Tuning a nanobody against a HEPN domain protein

The target is a HEPN domain-containing protein from Enterobacteriaceae, possibly just one domain of it. The site combines a helical surface with a neighbouring loop, and the binder is a 119-residue nanobody. All structures and binding outcomes here come from computation, not measurement.

Target sequence: MPIDSIEFVTIAQDNLDRDSGEIGCRTAVSRAYYGMYHSCLELTGPVPRQHPLNGIFKGGTHSRLAQYMTECAELISPVNNMEIRKLGVKLKMYHKYRCDADYELNKTVTRKSAEIIISETKNLIKLVSTVKSSAA

Starting binder: EVQLVESGGGLVQAGGSLRLSCAASGFTVSTNTMGWYRQAPGKQRVVVASILWNGRTNYPDSVKGRFTISRDNAKNTVYLQMNSLKPEDTAVYYCAKFNSRRGRITYHWGQGTQVTVSS

Modelled complex:
Amino acid sequence: MPIDSIEFVTIAQDNLDRDSGEIGCRTAVSRAYYGMYHSCLELTGPVPRQHPLNGIFKGGTHSRLAQYMTECAELISPVNNMEIRKLGVKLKMYHKYRCDADYELNKTVTRKSAEIIISETKNLIKLVSTVKSSAA
Amino acid sequence: EVQLVESGGGLVQAGGSLRLSCAASGFTVSTNTMGWYRQAPGKQRVVVASILWNGRTNYPDSVKGRFTISRDNAKNTVYLQMNSLKPEDTAVYYCAKFNSRRGRITYHWGQGTQVTVSS
Repeated sequence: MPIDSIEFVTIAQDNLDRDSGEIGCRTAVSRAYYGMYHSCLELTGPVPRQHPLNGIFKGGTHSRLAQYMTECAELISPVNNMEIRKLGVKLKMYHKYRCDADYELNKTVTRKSAEIIISETKNLIKLVSTVKSSAA
Repeated sequence: EVQLVESGGGLVQAGGSLRLSCAASGFTVSTNTMGWYRQAPGKQRVVVASILWNGRTNYPDSVKGRFTISRDNAKNTVYLQMNSLKPEDTAVYYCAKFNSRRGRITYHWGQGTQVTVSS
């Protein structure tokens, strides 16, 4: 399968550079969020059907990944557990940004918020590469 | 080689108690996350208790307040204290060692011990 999570960041930045209006910012937020989402999945692997510690995840796909990262970080990677937990909290927050950008026509989505999620996603991609090379 | 050997299962009347033991070898219980799962006939195996390496415990609502996971590091053993047992607690109970491999959780399982709760 021929795309990497960095490609979401590239198109997000392209949209932000090409269109300074709000739709450009909204598109950038949406694409960058999916770069972050897929990078988190590379870091965690597939989210288990059942919550490993208490049996039940709540909510949909995005909520389950965030829960897995925040509540099961020690199981995913003992060495990197604090970072994984922090990323789970961020993923939940930026999922809200994506929902606002995609569905809330009456809310303002700023260039600054798009820049932040793009930057955070770039940092996550570097972290994933580091964690994969350490094999821990 | 990782081995987990469960014991303590049996037949008990509703309202009664049982204590399950899981003797571990090939690794140190106190530096690993351990759990108890159960599987009723025709059902999926589900977690009923977990204890993290740092000692934090977790339970699903269905058993919270009735089941307690603990460990004895000197004996390299994990326990499940089950109180106020109900017929719906009837299942094979499995001890589990959680593993992490490349960000994925896998398990080593014991052989299981049958718990039967009669009304």

Numbering runs sequentially along each chain and follows no antibody scheme. Each mutant is made from, and compared with, the best design so far, called the baseline.

1. How does binding respond to N to F at position 58? It is predicted to stay about the same. This CDR2 residue rests against target L53 as either a polar amide or an aromatic ring, and the ring finds no new partner. The baseline keeps N58.

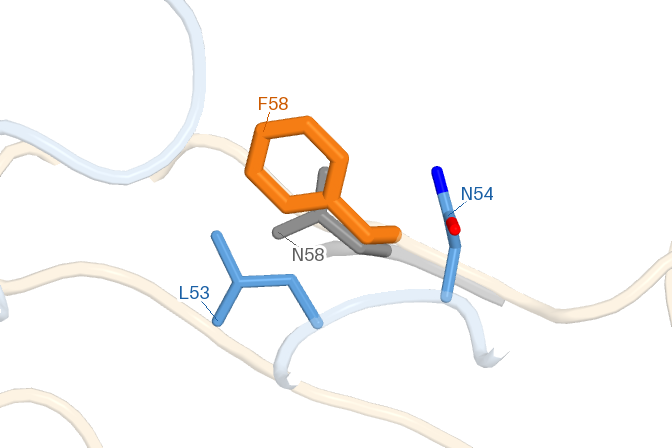
N to F at position 58, with the old side chain gray, the new one orange and target L53 and N54 blue. Only one of the repeated predictions is pictured each time, with dashes for its possible hydrogen bonds; the text follows the consensus of the predictions, so the two can differ.

2. Where does S to G at position 100 stand against the baseline? About level in predicted binding, so serine stays. In CDR3, S100 hydrogen-bonds to the backbone of target L75 and I76, which glycine only grazes. Those bonds seem to add little here.

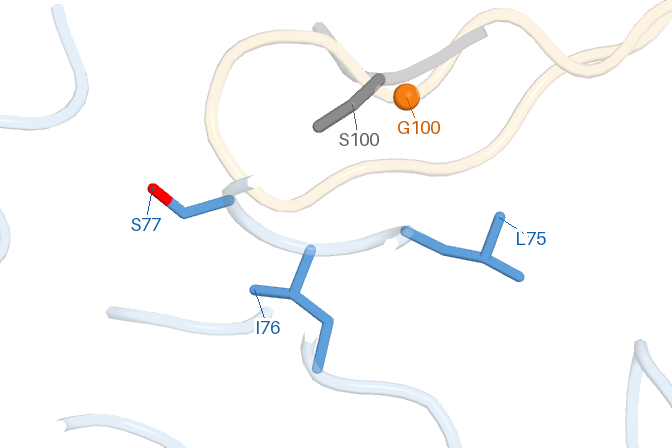
S to G at position 100, beside target L75, I76 and S77.

3. Do Y to F at position 59, G to I at 103 and R to Y at 104 weaken the interaction? Yes, predicted binding falls. In the baseline, binder R104 lies against target P46, while binder Y59 and G103 only brush the surface. The mutant has no reliable pose, so the cause is unclear.

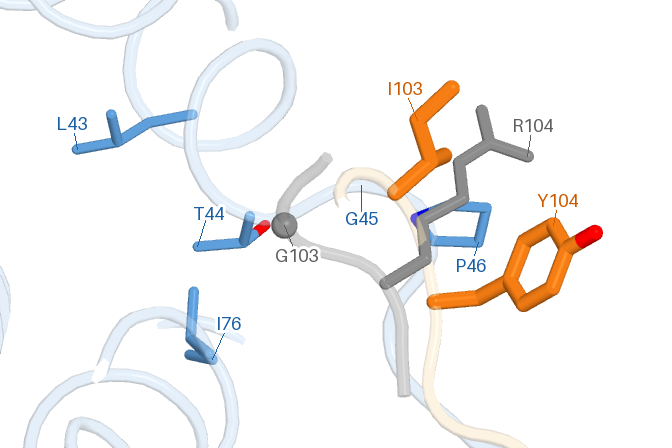
G to I at position 103 and R to Y at 104, near target T44, G45 and P46.

4. Is S to W at position 50 worth making? Probably not, as binding is predicted to fall sharply. S50, in CDR2, sits against target L53 and hydrogen-bonds to its backbone. The mutant cannot be placed with confidence, and tryptophan is plausibly too bulky for this spot.

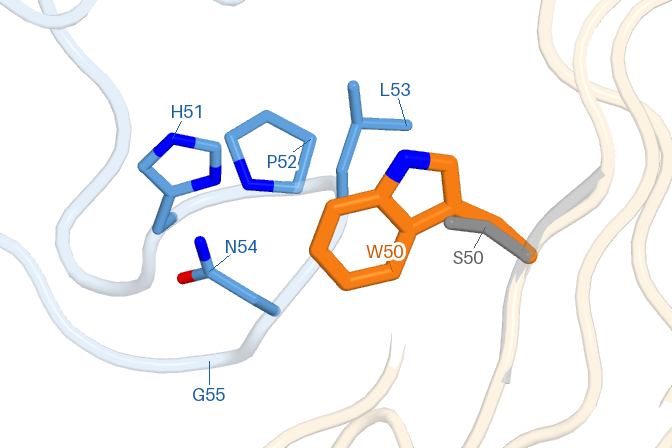
S to W at position 50, laid onto the baseline's pose near target P52, L53 and N54.

5. What do N to F at position 58, S to F at 100 and I to N at 105 do to the interaction? They are predicted to loosen it, and no dependable pose emerges. The baseline's I105 offers a hydrophobic surface to target P52, Y68 and L75, which asparagine would struggle to match. Since F58 alone is neutral, suspicion falls on the two CDR3 substitutions, though neither is isolated.

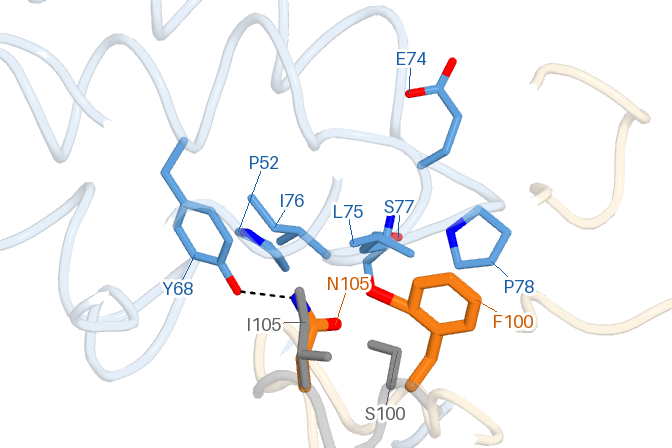
I to N at position 105 and S to F at 100, near target P52, Y68, L75 and I76.

6. How does binding fare with R to E at position 104? It is predicted to improve, and this mutant becomes the baseline. The CDR3 arginine leans on target P46, whereas glutamate has no lasting partner. Meanwhile, binder W53 and R56 gain hydrogen bonds to the backbone of target E74 and E71, respectively. Reversing the charge may let the binder settle differently, but the local contacts do not explain the gain.

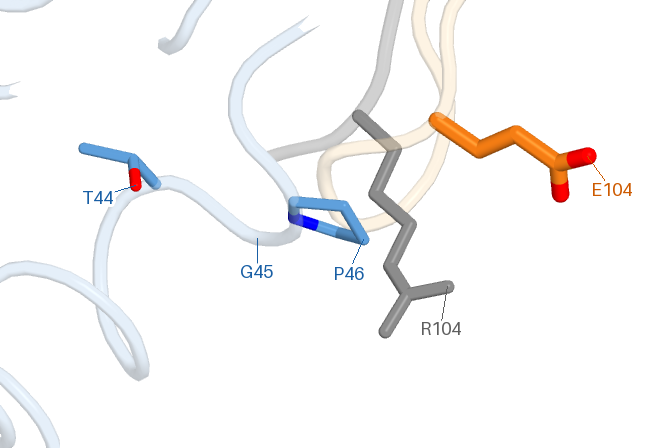
R to E at position 104, beside target T44, G45 and P46.

7. Where does a mutant with N to S at position 54, N to F at 58 and F to L at 98 stand? Ahead in predicted binding, and all three substitutions carry forward. Binder N54 hardly reaches target E74, but serine hydrogen-bonds to it through both backbone and side chain. Binder F58 touches target E71 as well as L53, while L98 in CDR3 keeps target L75 and lets go of P52 and L53. Binder W53 trades its bond to target E74's backbone for one from its own backbone, and binder R56 loses its bond to target E71 and its salt bridge with E74. A small hydrogen-bond donor suits a glutamate, but no single substitution can take the credit.

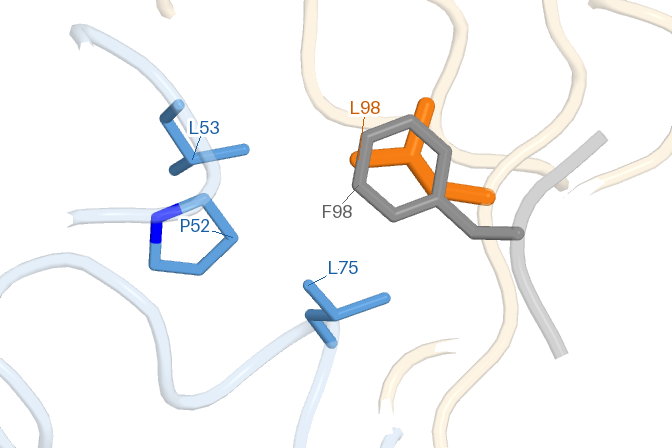
F to L at position 98, beside target P52, L53 and L75.

8. Do L to R at position 52, F to W at 58 and I to M at 105 weaken the interaction? Yes, the predicted loss is large. The three original side chains cover target L53, E71, E74 and L75 between them. Added charge and bulk may fit poorly around the leucines, although there is no trustworthy pose to check.

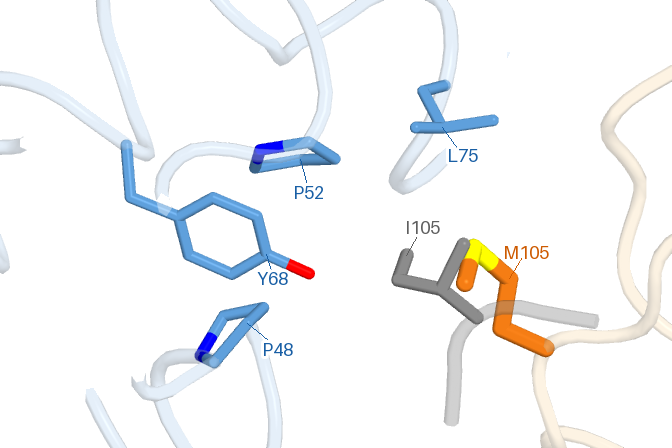
I to M at position 105, laid onto the baseline's pose near target P48, P52, Y68 and L75.

9. Are S to F at position 50, S to W at 100 and I to M at 105 worth making? Probably not, since much weaker binding is expected. Large rings replace serines that sit against target L53 and L75, and the binder's I105 also touches that second leucine. Crowding is a reasonable guess, but the mutant's placement is uncertain.

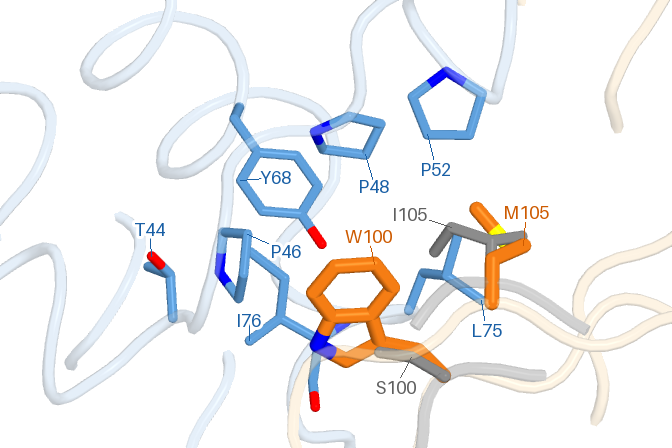
I to M at position 105 and S to W at 100, laid onto the baseline's pose near target P52, Y68 and L75.

10. What does S to I at position 50 do to the interaction? It is predicted to loosen it greatly, leaving no convincing pose. Isoleucine is branched and has no hydroxyl to offer the backbone of target L53, so both size and lost bonding may count.

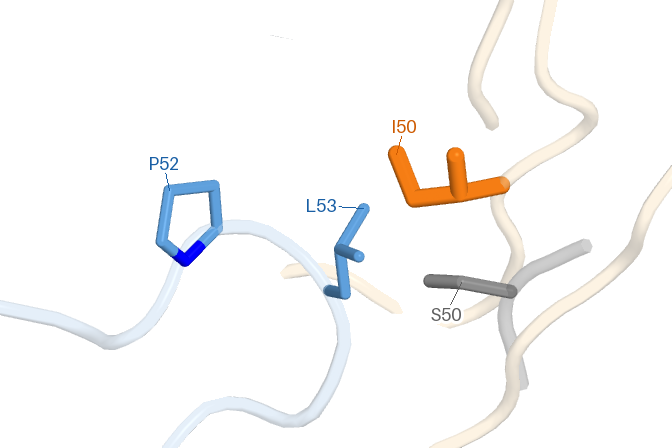
S to I at position 50, beside target P52 and L53.

11. What is the outcome of W to S at position 53? Predicted binding improves, making this the new baseline. The CDR2 tryptophan hydrogen-bonds to target E74 and lies against E74 and P78, while serine scarcely meets E74. However, binder S54 now nestles against that glutamate, and binder R56 settles on target E71 and bonds to its backbone again. Binder S54 does lose its backbone bond, and binder I105 leaves target L75. Removing the ring may let its neighbours fit better overall.

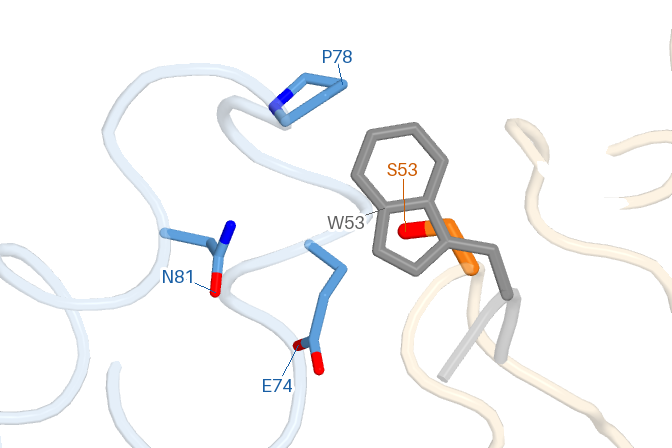
W to S at position 53, near target E74, P78 and N81.

12. Where does S to V at position 50 stand against the baseline? Behind it in predicted binding. Valine still touches target L53, but its side chain cannot bond to that backbone. Binder Y37 also loses its bond to target P52, and binder R56 and F58 stop resting on target E71, though F58 picks up target N54. Even a modest nonpolar replacement seems to shift the interface.

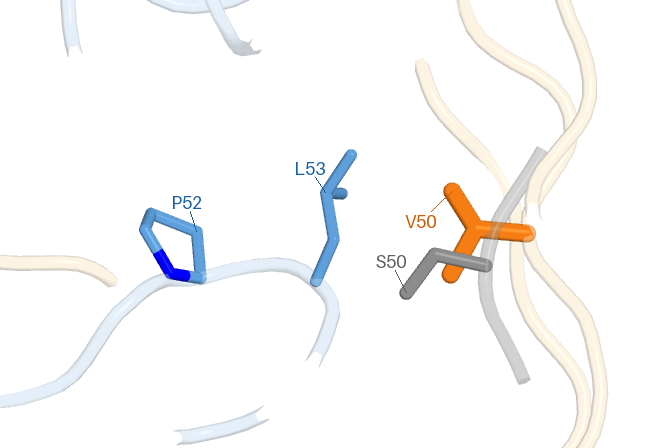
S to V at position 50, beside target P52 and L53.

13. Does S to T at position 54 weaken the interaction? No, the modelled interaction is essentially unaffected. Both residues touch target E74 and hydrogen-bond to it, suggesting that the hydroxyl does the same job and the extra methyl is tolerated. The baseline keeps serine.

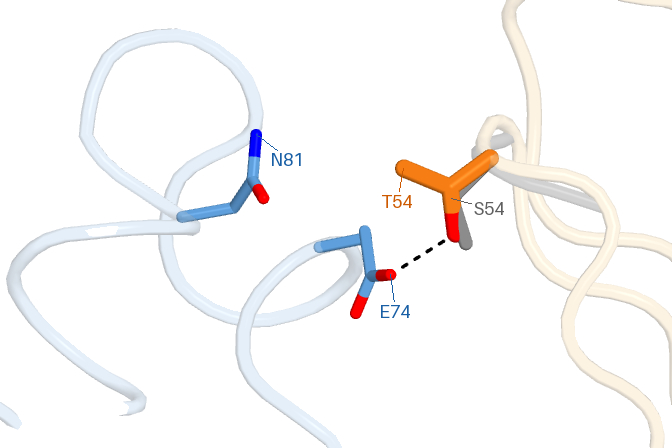
S to T at position 54, near target E74 and N81.

14. Are L to N at position 52, L to Y at 98 and S to L at 100 worth making? Probably not, given a steep predicted drop. Binder N52 gains a hydrogen bond to target E74 but gives up target L53. Binder Y98 reaches target P52 and L53 and bonds to the P52 backbone, while binder L100 swaps a bond to target Y68 for contact with I76. Binder S53 also bonds to target E74, but binder S54 and Y37 lose their bonds to target E74 and P52. The new bonds appear to replace existing ones.

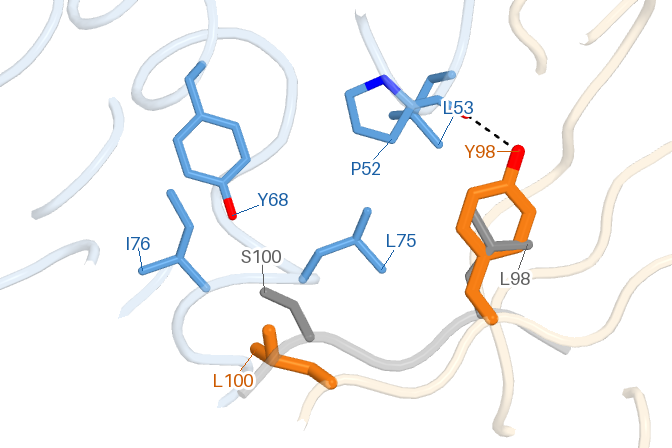
L to Y at position 98 and S to L at 100, near target P52, L53, Y68 and L75.

15. What do T to I at position 33, S to E at 50 and N to F at 99 do to the interaction? They are predicted to loosen it severely. In the baseline, T33 in CDR1 rests on target L75, which binder N99 only skims. Without a credible pose the cause stays open, though a long, charged residue at 50 fits the trouble seen on replacing that serine.

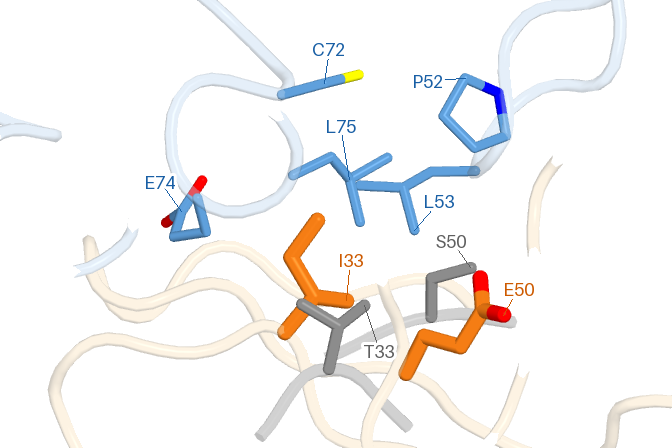
T to I at position 33 and S to E at 50, near target L53, E74 and L75.

16. How does binding respond to L to Y at position 52, N to Y at 99 and I to T at 105? It is predicted to be heavily impaired. Binder Y52 adds contact with target L75 and a bond to the E71 backbone. Binder Y99 finds no stable partner, and binder T105 keeps target P52 but loses P48. Binder G103 and Y107 gain bonds to the target loop, yet binder S50 loses its bond to target L53, and binder R56 and F58 no longer lie against target E71. These losses may outweigh the gains.

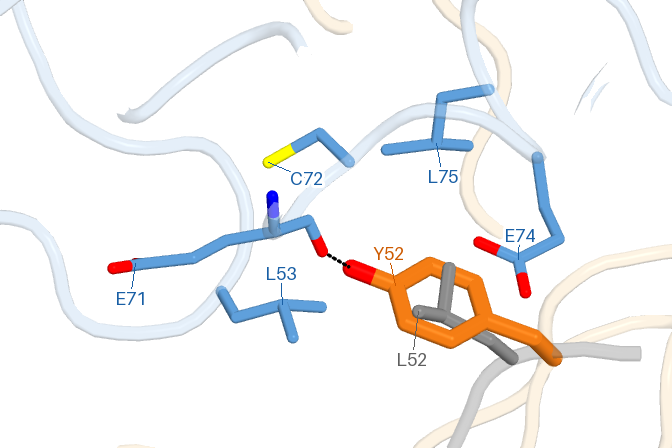
L to Y at position 52, near target L53, E71, E74 and L75.

17. Where does a mutant with S to M at position 50, L to R at 52 and R to N at 102 stand? Far behind in predicted binding, with no reliable pose. Binder R102 makes only glancing contact in the baseline, so the longer side chains beside target L53 are likelier causes, though neither is tested alone.

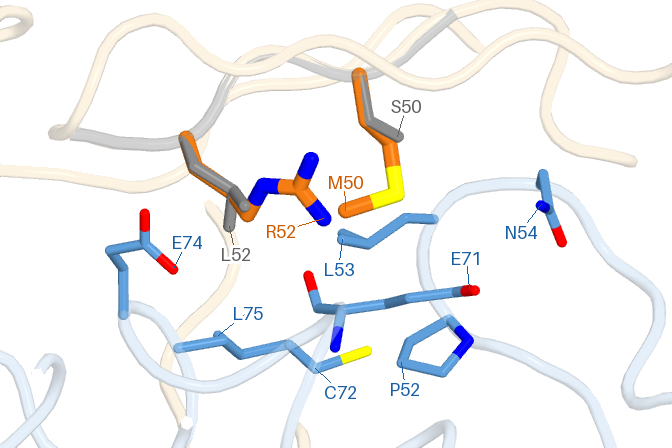
L to R at position 52 and S to M at 50, laid onto the baseline's pose near target L53, E71 and E74.

The best design overall is mutant 11, predicted to bind far better than the start. It carries S53, S54, F58, L98 and E104, and its modelled interface is a confident one.

Final binder: EVQLVESGGGLVQAGGSLRLSCAASGFTVSTNTMGWYRQAPGKQRVVVASILSSGRTFYPDSVKGRFTISRDNAKNTVYLQMNSLKPEDTAVYYCAKLNSRRGEITYHWGQGTQVTVSS

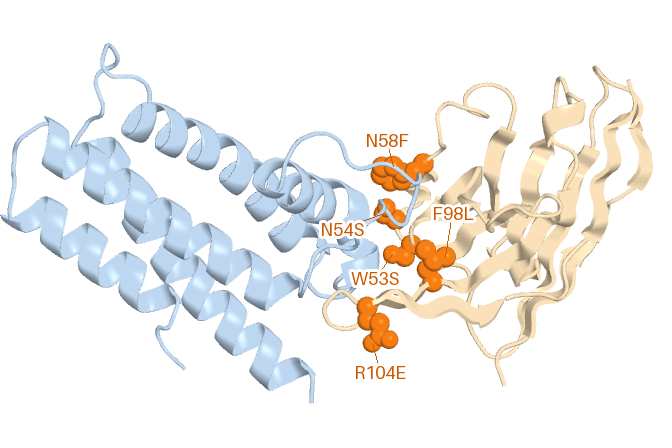
The final complex, with the target pale blue, the binder pale orange and side chains that differ from the start as orange spheres.

The predictions favor a binder that covers two target leucines. Binder V47, S50, L52 and F58 surround target L53, while binder T33, L98 and S100 meet target L75. Binder I105 rests on target P48 and P52, and binder Y37 bonds to the latter's backbone. The clearest preference is for serine at binder position 50, small and able to bond to the target backbone: every mutant that replaces it fares worse.

Facing target E71 and E74, the predictions favor a small binder residue at 53, serine or threonine at 54, and R56, which finishes with a salt bridge to target E74. At binder position 104 they prefer glutamate to arginine. They discourage bulk at 50 and, less certainly, replacing binder L52 or I105, which change only in combinations. New hydrogen bonds are a poor guide when established contacts disappear in exchange.